Scientist: What is the starting design, and how does it sit? The target is an AMP-binding enzyme from Nocardia coubleae, or possibly one domain of it.

Target: MILRGGFNVYPTEVEAALMRHPRIAQVAVIGVPDEHYGEEIVAVVVPDGEVSEQEVIDFARSRVAKYKYPRRVEFVTELPLGPTHKVLKRELRQRFGSGE

Starting minibinder: SLESFRAFVDEEVELIFDVVENADERGRFSEEERENLENQIDHYERKLERYKREGKEEKVRDAEFLIDLVRRVLAAN

Computed backbone of the complex, before any changes:
Amino acid sequence: MILRGGFNVYPTEVEAALMRHPRIAQVAVIGVPDEHYGEEIVAVVVPDGEVSEQEVIDFARSRVAKYKYPRRVEFVTELPLGPTHKVLKRELRQRFGSGE
Amino acid sequence: SLESFRAFVDEEVELIFDVVENADERGRFSEEERENLENQIDHYERKLERYKREGKEEKVRDAEFLIDLVRRVLAAN
Repeated sequence: MILRGGFNVYPTEVEAALMRHPRIAQVAVIGVPDEHYGEEIVAVVVPDGEVSEQEVIDFARSRVAKYKYPRRVEFVTELPLGPTHKVLKRELRQRFGSGE
Repeated sequence: SLESFRAFVDEEVELIFDVVENADERGRFSEEERENLENQIDHYERKLERYKREGKEEKVRDAEFLIDLVRRVLAAN
């Protein structure tokens, strides 16, 4: 769960919405430290074809409530996986966040 | 910066207004919406206390405005 200001945002809901995009192969949604919100919503995307950050944001914005859509998108070639084949979100937060 | 803080305040007003508009269609806040608004008060109160300690009067006024706004909105529904 991401707490953006006082709003609860569930990564799995946002991930499910983004996976509907034909040019997103994989996605992990994380919260990173933010000066004003406490946490900010970042989508870490493995693309399948050409897709811009703004296109991903707009796609999510049309499908989830205003407080839930990611404000940043980071493109990667692969998501880090642990021994159980789960995405290592802690590693993503360290890579794309400034603290924690 | 003051500019980034003002953008934050503007977005918060927009988000609160969006919650109110959706609730007006149903006639009242859902439990989740009410909890989210109450959590926003807590979030703003932490900022208010921080800005008071730092002597940042403009940010104090904006935080107080946001707290008052959410409290009035909760009282109306």

Colleague: It lays two helices against the target's loops and short strands. On the first, F5 and F8 rest on the target's H36, E11 pairs with the target's R4 and R71, and E14, L15 and D18 meet its K66. The second helix crosses the target's G5, G6 and F7 with N36, N39, Q40 and H43. All structures and changes in binding here are computed, not measured.

Scientist: What does E11->D + E12->Q + L15->S do to the binder?

Colleague: This mutant is a better predicted binder and becomes the template. D11 keeps both salt bridges and a hydrogen bond to the target's Y37, and now also lies against that ring. Q12 hydrogen-bonds to the backbone of the target's G5, while S15 trades the target's K66 and Y67 for its F7. Smaller side chains may let the first helix settle closer, but the three contributions can't be separated.

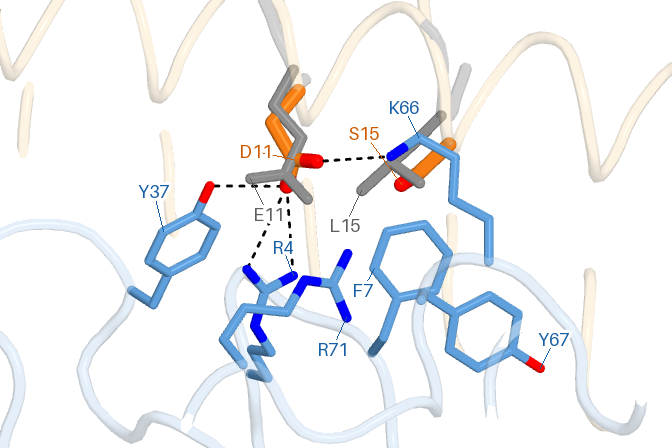
Binder substitutions E11->D and L15->S near the target's R4, F7, Y37, K66, Y67 and R71, with old side chains gray, new ones orange and target residues blue. Each close-up shows one of several predicted models, with close polar atoms joined by dashes; the text follows the consensus of the predictions, so the two can differ.

Scientist: And S1->Q + Q40->M?

Colleague: That is predicted to be very harmful, and no reliable binding arrangement emerges. The binder's S1 has no lasting contact, whereas Q40 lies on the target's G6 and F7. I suspect methionine fits poorly against that stretch of backbone, though it isn't tested alone.

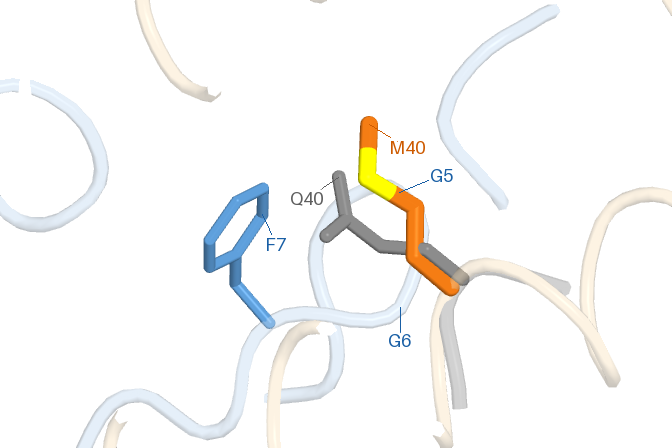
Binder substitution Q40->M beside the target's G5, G6 and F7.

Scientist: How about Q12->K + I16->V + N39->V?

Colleague: It is a much poorer predicted binder, again with an uncertain placement. In the template, Q12 hydrogen-bonds to the target's G5 and N39 to its N8, while I16 only grazes its F7. Valine has no polar side chain to replace N39's, and lysine would put a positive charge near the target's R4. Either might matter.

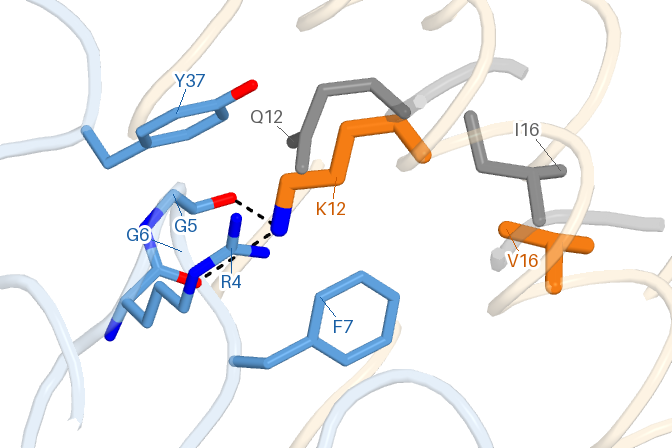
Binder substitutions Q12->K and I16->V with the target's R4, G5, G6, F7 and Y37.

Scientist: What happens with F8->N + K47->L?

Colleague: The pair is predicted to be harmless but no help, so the template stays. The binder's N8 still touches the target's H36 and Y37 and adds hydrogen bonds to Y37. L47 stays against H36 but loses lysine's bond to its backbone. Gains and losses may cancel, and position 8 apparently needn't be aromatic.

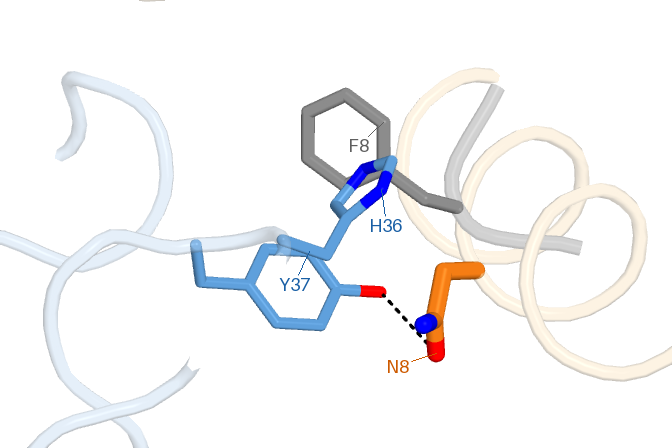
Binder substitution F8->N next to the target's H36 and Y37.

Scientist: Then F5->D + F8->Y?

Colleague: That is computed to be unfavorable. Y8 covers the target's H36 and Y37 as phenylalanine does, and D5 adds a hydrogen bond to H36. However, the binder's H43 loses its bond to the H36 backbone, and K47 no longer rests against that residue. The new bond may come at the expense of the second helix's fit.

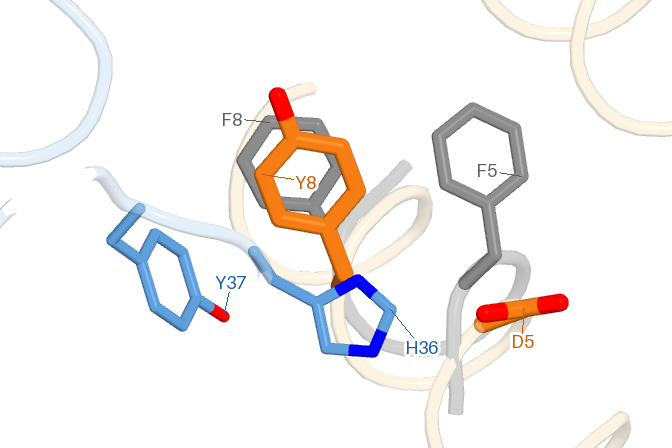
Binder substitutions F5->D and F8->Y by the target's H36 and Y37.

Scientist: What about F8->M + Q40->V?

Colleague: This is a far better predicted binder, and it takes over as the template. Both residues keep their partners: M8 lies on the target's H36 and Y37, and V40 on its G6 and F7. Nearby, the binder's Q12 gains contact with F7 and Y37, and S15 with the target's Y67, though a few other contacts go. Compact valine may suit a surface where glycine leaves the backbone exposed, and flexible methionine may adapt to the two rings. The credit belongs to the pair.

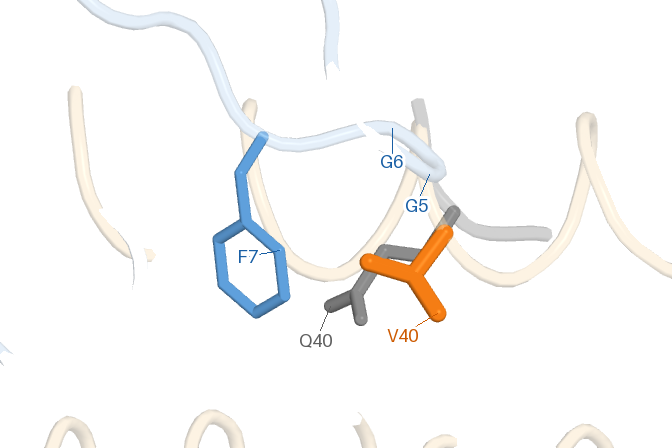
Binder substitution Q40->V alongside the target's G5, G6 and F7.

Scientist: And if we make F5->N + D18->Y?

Colleague: Together they are predicted to be helpful, and both are carried forward. D18 touches only the target's K66 and hydrogen-bonds to its backbone, while Y18 spreads over A65, K66 and Y67. N5 gives up most of phenylalanine's contact with the target's H36. The broad tyrosine ring is a plausible source of the gain, but relief from bulk at position 5 could contribute.

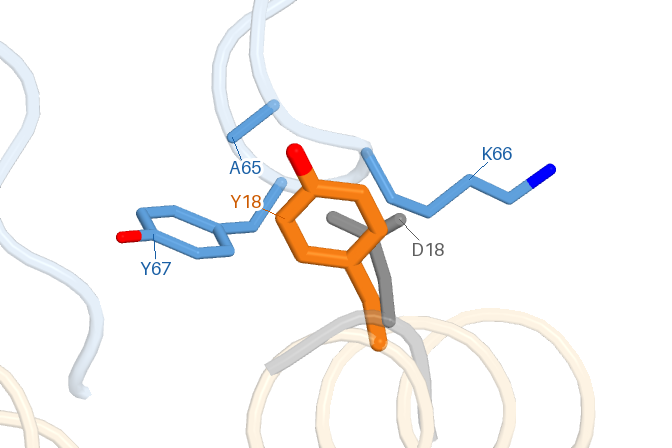
Binder substitution D18->Y with the target's A65, K66 and Y67.

Scientist: How does Q12->I + E14->Q fare?

Colleague: It is a poorer predicted binder. I12 touches the target's G5, F7 and Y37, but cannot make glutamine's hydrogen bond to the G5 backbone. Q14 turns a salt bridge with the target's K66 into a hydrogen bond, and the binder's Y44 lets go of the target's H36. Covering a backbone group without giving it a partner could be costly, although the lost charge is also a candidate.

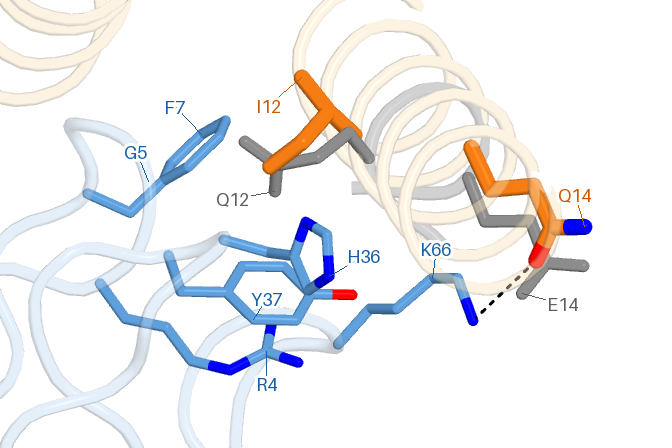
Binder substitutions Q12->I and E14->Q among the target's R4, G5, F7, H36, Y37 and K66.

Scientist: What comes of D11->M + R50->Y?

Colleague: That is computed to be strongly unfavorable. D11 bridges the target's R4 and R71 and hydrogen-bonds to its Y37, whereas M11 hardly reaches any of them. The binder's R50 only brushes the target's E35, and Y50 makes no lasting contact. The likeliest cause is leaving the arginines without their negative partner.

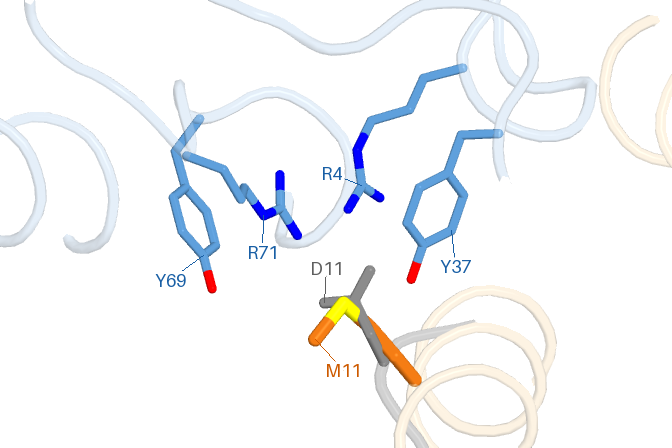
Binder substitution D11->M facing the target's R4, Y37, Y69 and R71.

Scientist: And D11->S + Y44->R + R50->K?

Colleague: Here too the mutant is a much poorer predicted binder. Serine is polar, but short and uncharged, and it loses the salt bridges and the bond to the target's Y37. R44 reaches the backbone of the target's H36 but gives up tyrosine's packing there, and K50 stays clear of the target. This suggests that polarity alone is not enough at position 11.

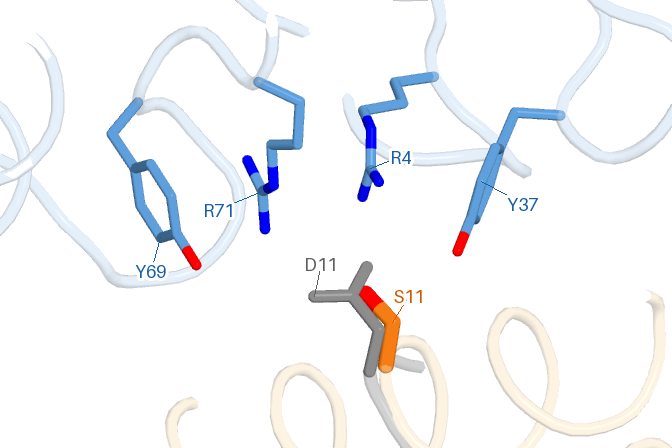
Binder substitution D11->S near the target's R4, Y37, Y69 and R71.

Scientist: What does S4->A + E14->G do?

Colleague: It is predicted to be harmless, with no gain, and the template is kept. Neither serine nor alanine at binder position 4 holds the target steadily. G14 loses the salt bridge and nearly all contact with the target's K66, so that bridge seems dispensable. This points to Q12->I as the likelier problem in the earlier mutant with E14->Q.

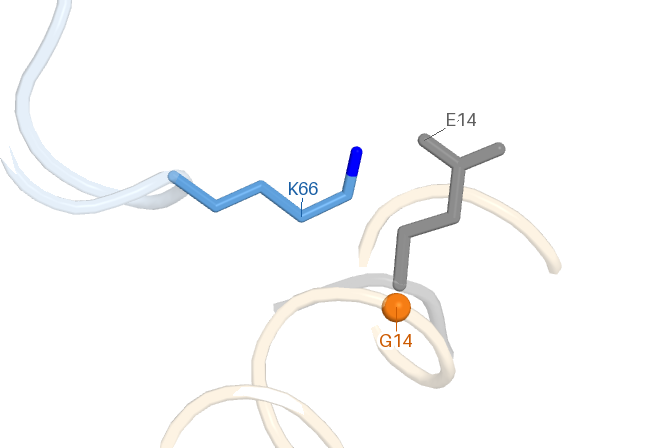
Binder substitution E14->G beside the target's K66.

Scientist: How about D11->S + I16->E + E35->R?

Colleague: The combination is predicted to be very harmful, and the binder can't be placed with confidence. In the template, I16 and E35 only skim the target's F7 and N8, respectively. Losing D11's salt bridges is again the main suspect, though a charge at the greasy position 16 could also disturb the binder's fold.

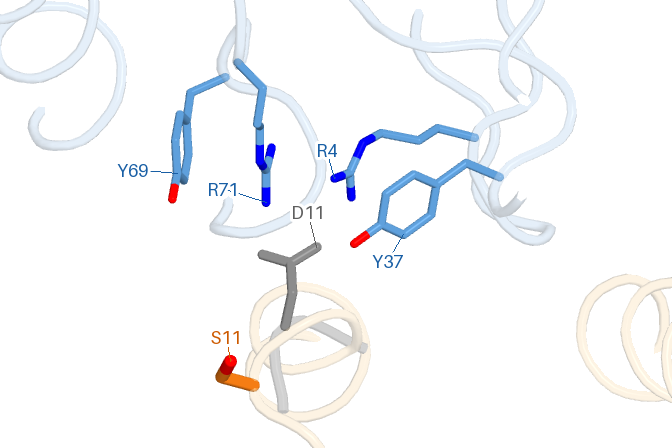
Binder substitution D11->S with the target's R4, Y37, Y69 and R71, the mutant overlaid on the template's pose.

Scientist: And N5->H + E14->G + Y18->E?

Colleague: That is computed to be neutral, so nothing is carried forward. E18 gives up the target's A65 and Y67 but hydrogen-bonds to the K66 backbone. G14 again largely leaves K66, which now pairs with the binder's D11, and H5 rests on the target's H36. These new contacts may make up for the missing ring, so tyrosine isn't the only workable choice at 18.

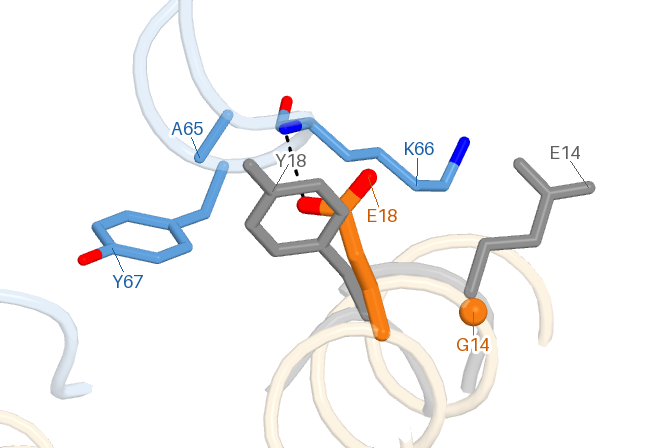
Binder substitutions Y18->E and E14->G by the target's A65, K66 and Y67.

Scientist: What is the result of Q12->K + V40->H?

Colleague: It is a far poorer predicted binder, with no dependable pose. The substitutions replace Q12, which bonds to the target's G5, and V40, which sits on its G6 and F7. Lysine may be repelled by the target's R4, and histidine may be too bulky, but I can't tell which dominates.

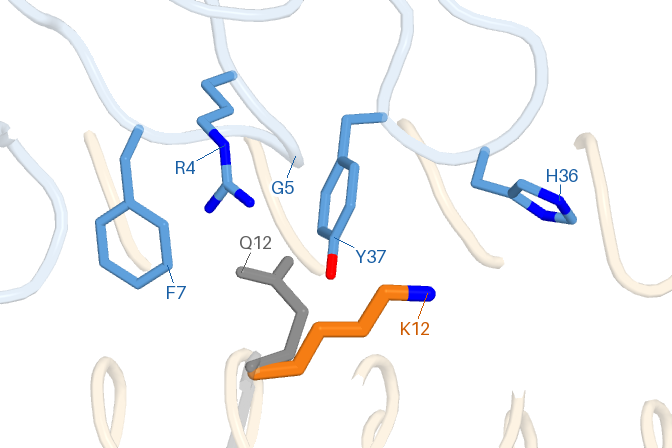
Binder substitution Q12->K amid the target's R4, G5, F7, H36 and Y37.

Scientist: Then N5->R + E32->R + Y44->L?

Colleague: That is computed to be highly unfavorable. None of the new residues holds the target. Y44's hydrogen bond and packing with the target's H36 disappear, and the binder's M8 slips off the target's Y37. N5 and E32 have only marginal contacts to lose, but adding arginines near a site rich in positive charge could hurt.

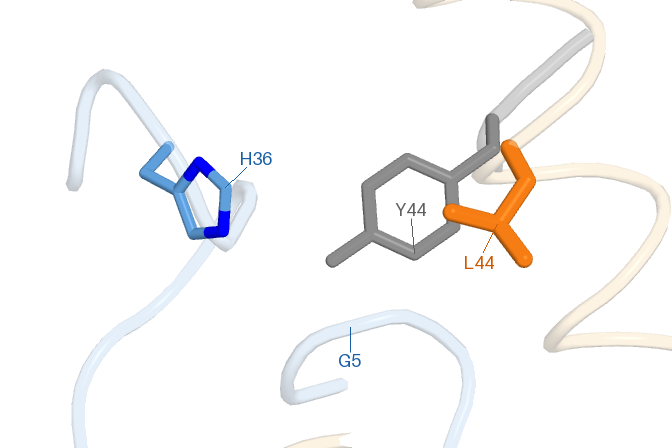
Binder substitution Y44->L near the target's G5 and H36.

Scientist: And E35->D + Y44->Q + Y51->F?

Colleague: These are predicted to be harmless, without improving on the template. The binder's E35 and Y51 are barely involved, and their replacements make no steady contact. Q44 loses the target's H36, while the binder's S4 picks it up and N39 bonds to the backbone of the target's G6. So Y44 can be spared, and its lost contacts alone probably don't explain the previous result.

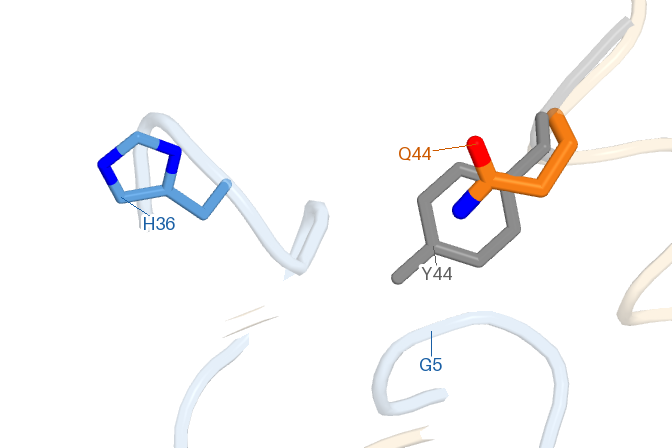
Binder substitution Y44->Q near the target's G5 and H36.

Scientist: Which design comes out best overall?

Colleague: The template carrying F5->N + F8->M + E11->D + E12->Q + L15->S + D18->Y + Q40->V. It is a far better predicted binder than the start, and its interface is modelled with confidence.

Final minibinder: SLESNRAMVDDQVESIFYVVENADERGRFSEEERENLENVIDHYERKLERYKREGKEEKVRDAEFLIDLVRRVLAAN

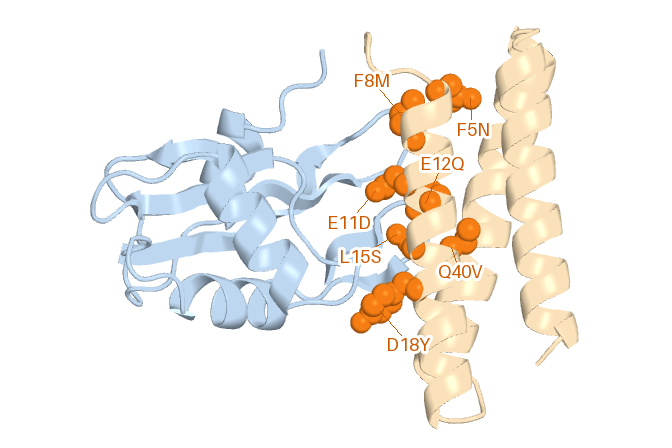
The whole final complex, with the target pale blue, the binder pale orange and side chains that differ from the start as orange spheres.

Scientist: So what does this target want from a binder?

Colleague: Most clearly, the predictions favor an acidic side chain at binder position 11, facing the target's R4, R71 and Y37. They favor glutamine at 12 to bond with the target's G5 backbone, and compact valine at 40 over its G6 and F7. Methionine at 8 suits the target's H36 and Y37, with small serine at 15 against its F7 and Y67, and tyrosine at 18 across A65 to Y67. The binder's N36, N39, H43 and K47 complete the interface, while 4, 14 and 44 can tolerate some change.

Substitutions always come in groups here, so each preference is an inference. With that caution, the predictions argue against removing the charge at 11, placing lysine or isoleucine at 12, putting methionine or histidine at 40, and adding arginines around the edge of the site.